# Tuning an antibody Fv against a RelE/ParE family toxin

Target, a type II toxin-antitoxin system RelE/ParE family toxin from Prosthecobacter sp.: MPLQAIRSHQSILDLEEIWSYIAQDSELHADRWIIKLNEHMLHLAAHNGLGRPRPELAAGLRSSPLKDYIVFYRSLGETGIEVIRVLHSSRDIRPEFFGG

Starting Fv: VH: EVQLVESGGGLVQPGGSLRLSCAASGFVFSLYLMHWVRQAPGQGLEWVAYINLSGGSTSYADSVKGRFTISADTSKNTAYLQMNSLRAEDTAVYYCARAKYPTLFLIGRYTLAYWGQGTLVTVSS VL: DIQMTQSPSSLSASVGDRVTITCRASQSDDISVAWYQQKPGKAPKLLIYSTSNLRSGVPSRFSGSRSGTDFTLTISSLQPEDFATYYCQQEYSGLDPVTFGQGTKVEIK

Predicted structure:
């Protein structure tokens, strides 16, 4: 039974930004990268305790890297995860990125 | 480079049928919504249909529902518009268009970033 | 269904003029608008998406904005290549079919 990786409004904008950045050079590369990110999110939905807890950033938040990007999410228990943000690993990641 | 090339337009009598094709390249075909949009001579743009290439779900304008069928062959990177029971008011240039973003993104899926050059369908006695 | 009512239907302008085209949405909820330019015999070309974002390669004289349910395309200084028909389109709707405005033809004065 597939679990859901629900995407917050802001994480959708993050994915659009990532896709758009790569797509300037190659839409095929951008498409393939988004496929990899989506597969990673589905993997986290099935194993929602895999990510590193990040309570210093927000309550209940976990993170899991995929190459140069980090998926930030919260567990929804048996229904999967909610992806809160997807950010490049080079960014100075602060609690303000996760709302409040 | 994203390219869309329509074909299959022509002259057809009322009540007849025609199948349009939209050959696509330069992107992962199955990730997108593909649309057909038509424009009657001297008139504005009218959306006709879309297909979600990842799941096969479809949507149609009321003016064509029951008469037109949108489909795709992902092995050929080609979308199709089967037009049956054609009427004079279906006379138009038919464009295929690709959404700006993959269907994974809920926002902007109806933003039409790439268009073919169109194919003319004339329905006349 | 969200309807897009575009005005004016046509306008005449001279090179260098500031041109404003308005598109009114029938609903006020989370809506964004795309703008397209179409020249005779050519396919439409996306100019602006998400209400105010210029597509790469579109000149900075084009801009988009919103006030309530009114969306505006502005050409700050009309150029000879800008004489065309412009369409707005509601680009985000969870349930509604794709809807275009009726078009605005910008003609040389």

The site was mostly helical. Heavy-chain CDR-H1 lay against target Asp31 and Ile35, while CDR-H3 met Glu27 and covered Ile12, Leu15, Glu16, Trp19 and the strand residue Arg7. All structures and binding effects described here were inferred by computation, not measured.

Each mutant was built on the best design so far, called the template, and compared with it. Numbering is sequential along each chain.

## 1. Heavy-chain K100Y

K100Y was predicted to be neutral and was not kept. Lysine and tyrosine alike only grazed target Trp19, so the ring apparently found little to grip. Nearby, heavy-chain Leu104 traded target Arg7 for Ile34.

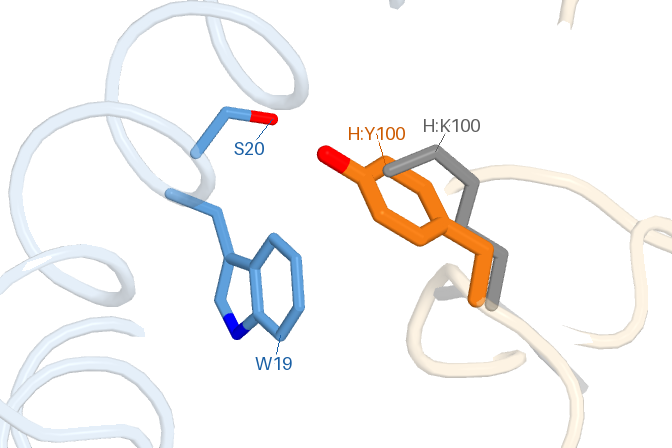
Heavy-chain K100Y, with the old side chain gray, the new one orange, and target Trp19 and Ser20 blue. The close-ups each come from a single predicted structure, whose polar contacts are dashed; the description keeps to bonds found in a majority of the models.

## 2. Heavy-chain G26T + R98Y

G26T + R98Y gave a far poorer predicted binder, which could not be placed reliably on the target. In the template, heavy-chain Gly26 only brushed target Leu28, whereas heavy-chain Arg98 formed a salt bridge with Glu27. Losing that charge pair was the likelier cause, though neither change was tested alone.

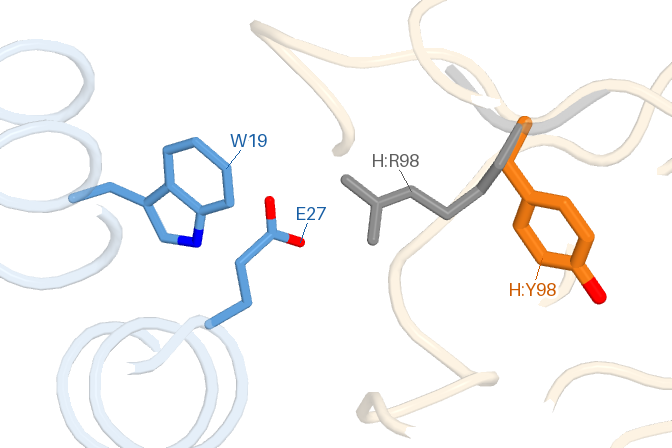
Heavy-chain R98Y laid onto the template's pose, with target Trp19 and Glu27.

## 3. Heavy-chain Y32V + light-chain Y49I

Y32V + Y49I was predicted to be strongly deleterious and left the binding mode uncertain. Valine could not supply the hydrogen bond from heavy-chain Tyr32 to target Asp31. Light-chain Tyr49, in the framework, had no consistent target contact, but an indirect role remained possible.

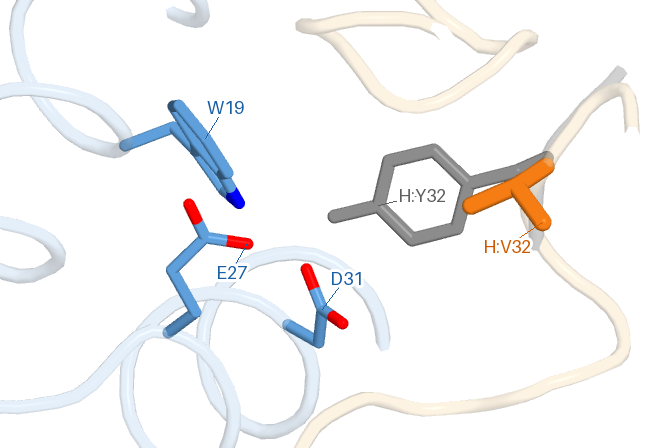
Heavy-chain Y32V beside target Trp19, Glu27 and Asp31.

## 4. Heavy-chain F27T + R98N

By the score, F27T + R98N was far inferior, and no dependable complex emerged. Heavy-chain Phe27 had only skimmed target Leu28 and Asp31, but may have supported CDR-H1. Uncharged asparagine also gave up the salt bridge to target Glu27, a loss shared with mutant 2.

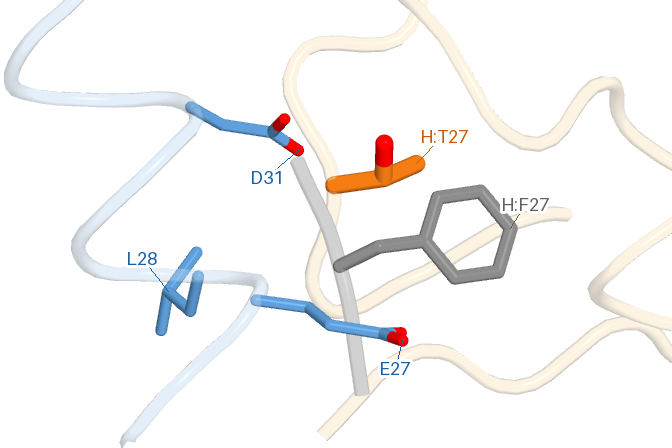
Heavy-chain F27T near target Glu27, Leu28 and Asp31.

## 5. Heavy-chain P102A + F105W

P102A + F105W was expected to reduce affinity. Alanine lost the proline's contact with target Trp19, while the new tryptophan kept target Leu15 and Glu16 but exchanged Trp19 for Ile34. Heavy-chain Tyr101 also left Trp19, and heavy-chain Leu104 left Arg7. Uncovering the target's large indole ring plausibly explained the decline.

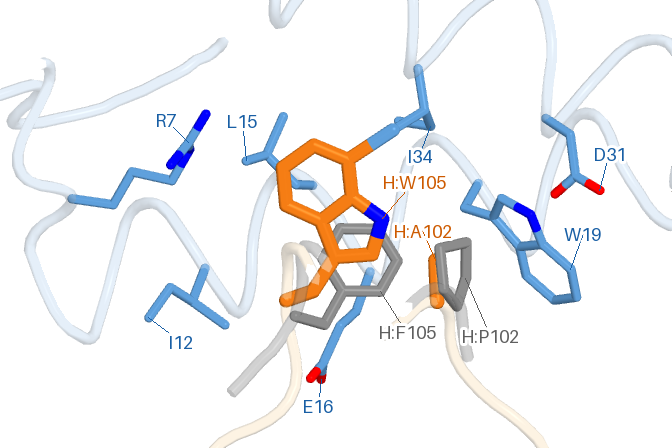
Heavy-chain P102A + F105W with target residues including Leu15, Glu16, Trp19 and Ile34.

## 6. Heavy-chain Y32E + Y114R

A much poorer predicted binder resulted from Y32E + Y114R, with no trustworthy placement. The two tyrosines had hydrogen-bonded to target Asp31 and Glu27, respectively. Both rings were removed, and glutamate beside Asp31 may have added charge repulsion.

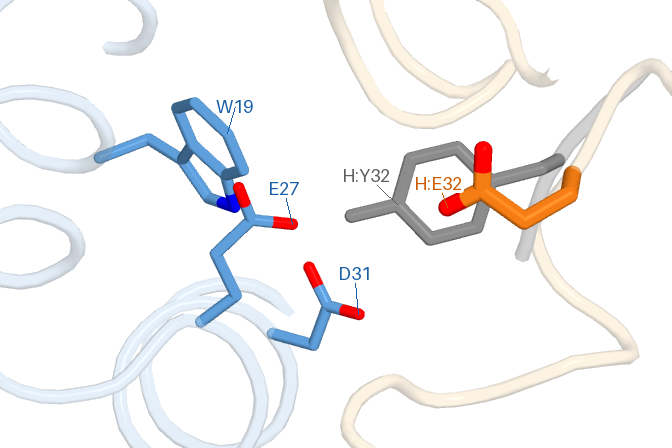
Heavy-chain Y32E with target Trp19, Glu27 and Asp31.

## 7. Heavy-chain Y101W + Y114V

Y101W + Y114V was about level by the score, so the template stayed. The new tryptophan retained target Trp19 and added packing and a hydrogen bond to Glu16, while valine lost the tyrosine's hold on target Glu27. Gain and loss may have cancelled, or both may have been small.

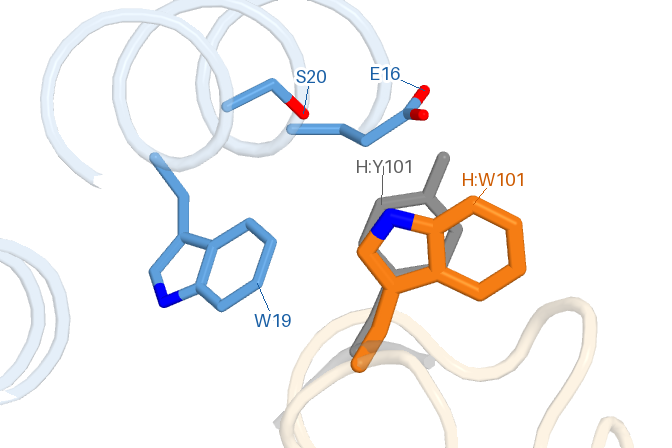
Heavy-chain Y101W beside target Glu16, Trp19 and Ser20.

## 8. Heavy-chain F27L

F27L was predicted to be deleterious. Leucine grazed target Leu28 and Asp31 just as phenylalanine had, so the contacts offered no explanation. The aromatic ring may have helped shape CDR-H1.

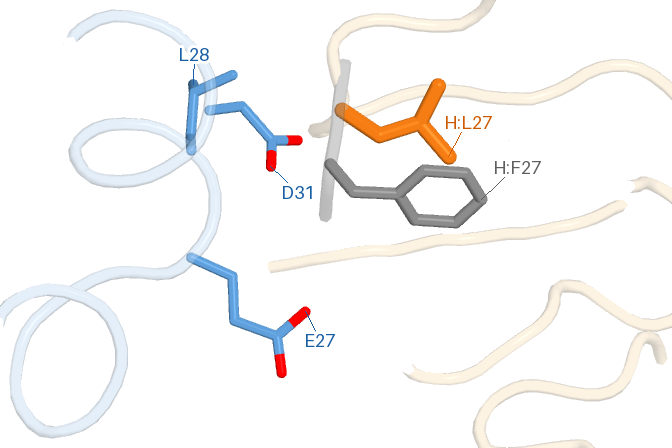
Heavy-chain F27L near target Glu27, Leu28 and Asp31.

## 9. Heavy-chain Y101F + light-chain Y49F

Y101F + Y49F was expected to leave affinity about unchanged and was not adopted. Heavy-chain Phe101 still rested on target Trp19, and light-chain position 49 still made no lasting contact. Both hydroxyls seemed dispensable in this template.

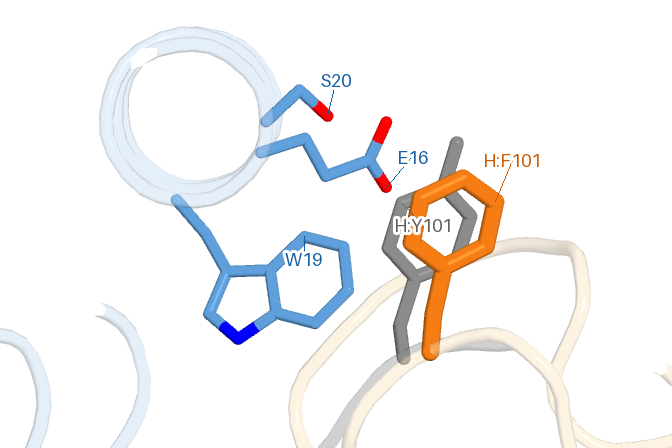
Heavy-chain Y101F with target Glu16, Trp19 and Ser20.

## 10. Heavy-chain Y32N

Y32N was expected to reduce affinity sharply, and the Fv's position became uncertain. This single change isolated the importance of heavy-chain Tyr32. Asparagine can donate hydrogen bonds, but was probably too short to reproduce the tyrosine's bond and packing with target Asp31.

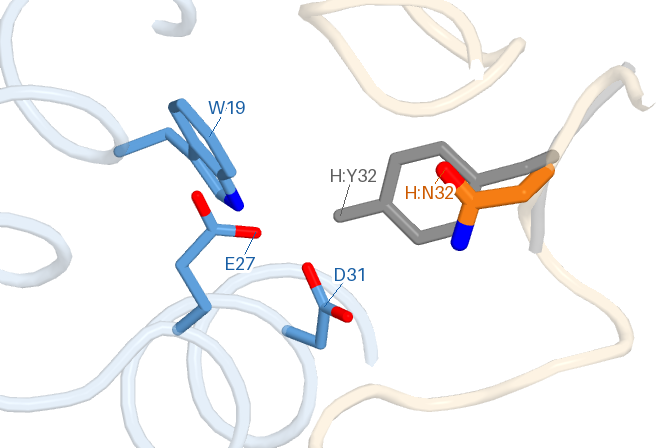
Heavy-chain Y32N near target Trp19, Glu27 and Asp31.

## 11. Heavy-chain L104I

The prediction for L104I was neutral, leaving the template in place. Leucine had touched target Arg7 and Leu15, whereas isoleucine leaned on Ile34. One nonpolar contact surface apparently served as well as the other.

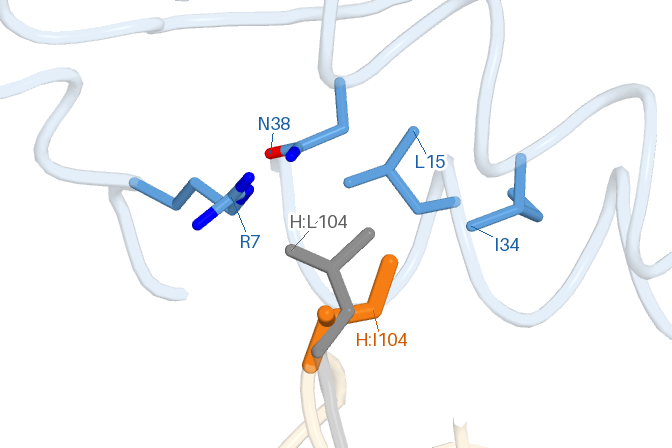
Heavy-chain L104I among target Arg7, Leu15, Ile34 and Asn38.

## 12. Heavy-chain P102K + L104E

P102K + L104E was far inferior by the score and yielded no reliable arrangement. The proline had rested against target Trp19, and the leucine against Arg7 and Leu15. Burying charges on this largely nonpolar surface was probably costly, even with Arg7 nearby, and losing proline may have loosened the loop.

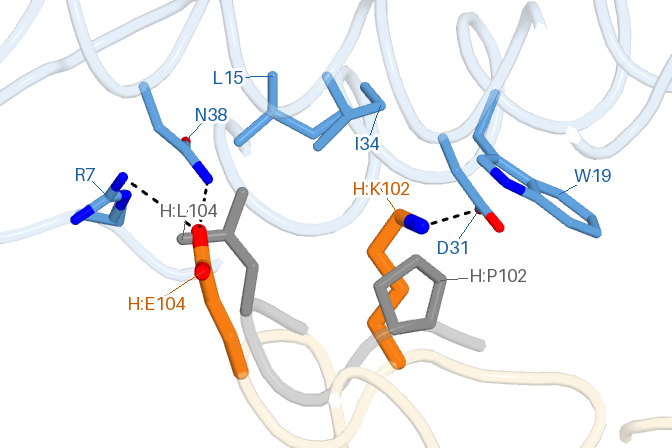
Heavy-chain P102K + L104E with target residues including Arg7, Leu15 and Trp19.

## 13. Heavy-chain R98G + Y114N

R98G + Y114N was predicted to be severely deleterious, with no settled binding mode. It removed both side chains that had held target Glu27, one by a salt bridge and one by a hydrogen bond. Since mutant 7 tolerated losing heavy-chain Tyr114, suspicion fell mainly on the missing arginine.

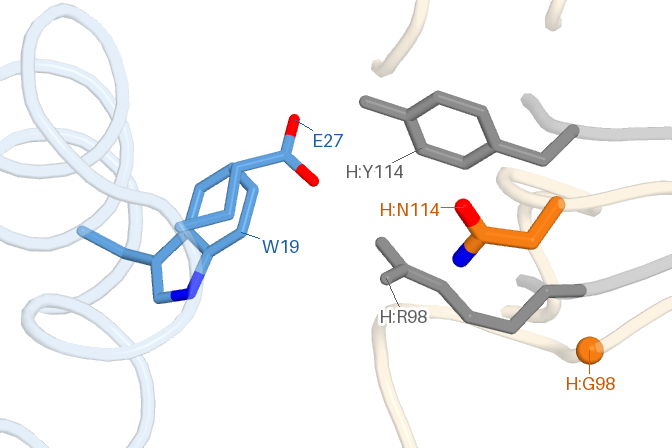
Heavy-chain R98G + Y114N beside target Trp19 and Glu27.

## 14. Heavy-chain F105I

F105I was a far better predicted binder and became the template. Isoleucine kept the phenylalanine's contacts with target Leu15, Glu16 and Trp19 and added Ile34. Heavy-chain Leu104 shifted from target Arg7 to Ile34, and heavy-chain Leu106 picked up Arg7. The compact, branched side chain probably seated the loop better, touching Trp19 and Ile34 together as neither aromatic residue had.

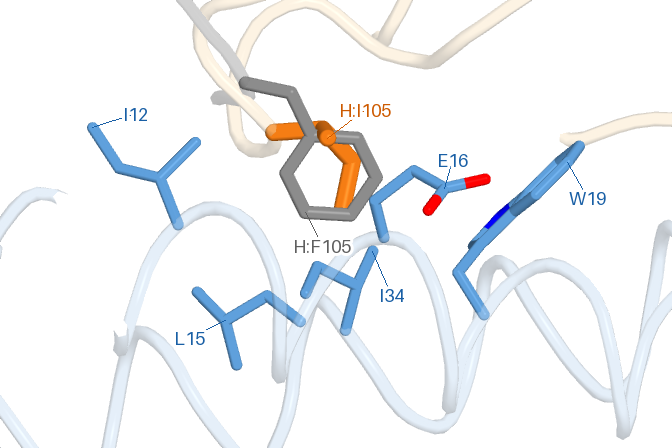
Heavy-chain F105I among target Ile12, Leu15, Glu16, Trp19 and Ile34.

## 15. Heavy-chain Y101F + L104Y

Y101F + L104Y was expected to reduce affinity greatly. In the new template, heavy-chain Tyr101 hydrogen-bonded to target Glu16, so removing its hydroxyl now cost a bond, unlike in mutant 9. Heavy-chain Tyr104 kept target Ile34 and Asn38 and added Ile35, but its bulk may have displaced the loop: heavy-chain Leu106 lost target Arg7 and Ile12, and heavy-chain Ile107 lost Glu16. Either change could have contributed.

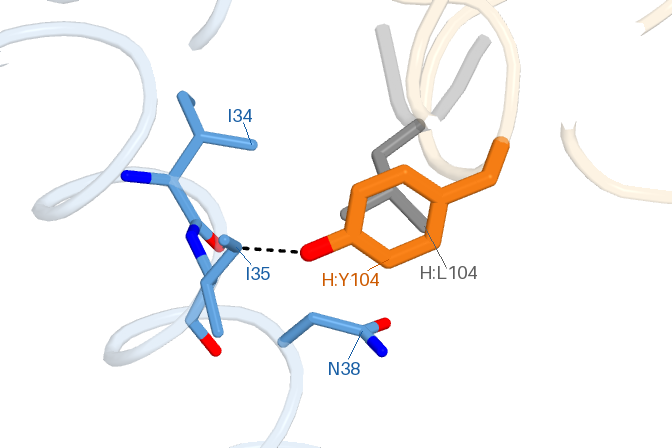
Heavy-chain L104Y beside target Ile34, Ile35 and Asn38.

## 16. Heavy-chain K100R

K100R was inferior by the score. Where lysine had brushed target Trp19, arginine hydrogen-bonded to Ser20. However, heavy-chain Tyr101 lost its bond to target Glu16, and heavy-chain Leu106 and Ile107 left target Arg7 and Glu16, respectively. The new bond apparently did not repay those losses.

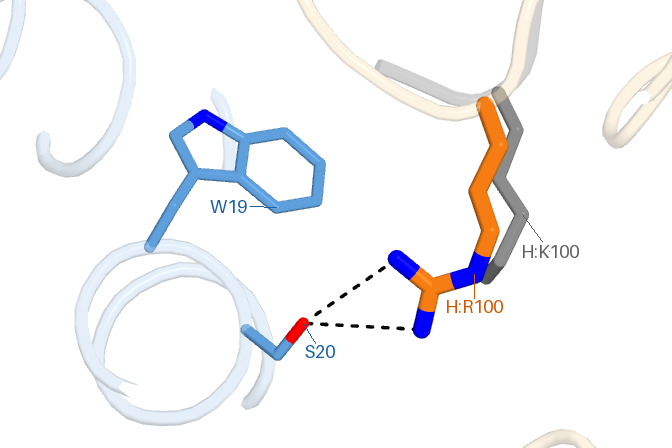
Heavy-chain K100R with target Trp19 and Ser20.

## 17. Heavy-chain L106P + G108L

L106P + G108L was predicted to be beneficial and was carried forward. Proline kept target Ile12 but gave up Arg7, and heavy-chain position 108 had no persistent target contact before or after. The contacts did not explain the gain, although adding proline and removing glycine may have stiffened CDR-H3 in a suitable shape.

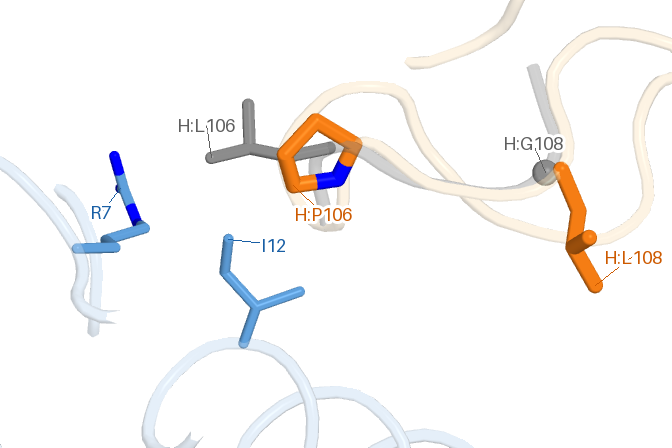
Heavy-chain L106P + G108L near target Arg7 and Ile12.

## The final design and what the target wants

The best design carried heavy-chain F105I + L106P + G108L. It was a far better predicted binder than the starting Fv, with a confidently modelled interface.

Final Fv: VH: EVQLVESGGGLVQPGGSLRLSCAASGFVFSLYLMHWVRQAPGQGLEWVAYINLSGGSTSYADSVKGRFTISADTSKNTAYLQMNSLRAEDTAVYYCARAKYPTLIPILRYTLAYWGQGTLVTVSS VL: DIQMTQSPSSLSASVGDRVTITCRASQSDDISVAWYQQKPGKAPKLLIYSTSNLRSGVPSRFSGSRSGTDFTLTISSLQPEDFATYYCQQEYSGLDPVTFGQGTKVEIK

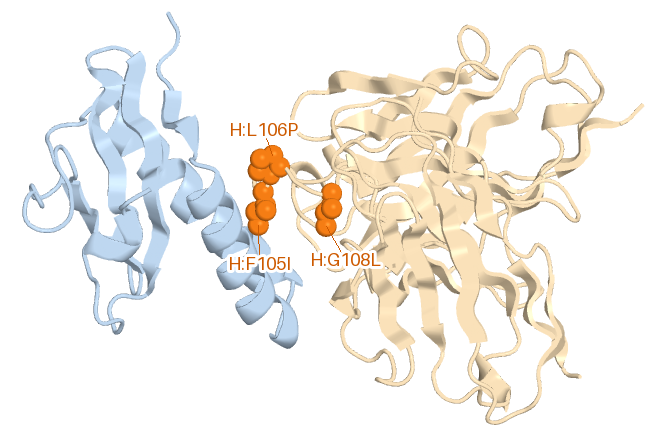
The final complex, with the target pale blue, the binder pale orange and side chains differing from the start as orange spheres.

The predictions favored a heavy-chain interface with polar partners for the target's acids: Tyr32 and the Val28 backbone for Asp31, Arg98 and the seemingly more replaceable Tyr114 for Glu27, and an aromatic hydrogen-bond donor at 101 for Glu16.

Over target Ile12, Leu15, Trp19 and Ile34, they favored compact nonpolar side chains. Heavy-chain Ile105 had the clearest support, accompanied by Pro102, an aliphatic residue at 104, and Pro106 paired with Leu108. Heavy-chain Val28 and Leu31 covered target Ile35 but were never varied.

The predictions argued against replacing heavy-chain Tyr32, shrinking Phe27 or putting arginine at 100. Paired changes also cautioned against removing Arg98, adding charge at 102 and 104, and enlarging 104 or 105. An added contact was no gain in predicted affinity when the rest of CDR-H3 lost its hold.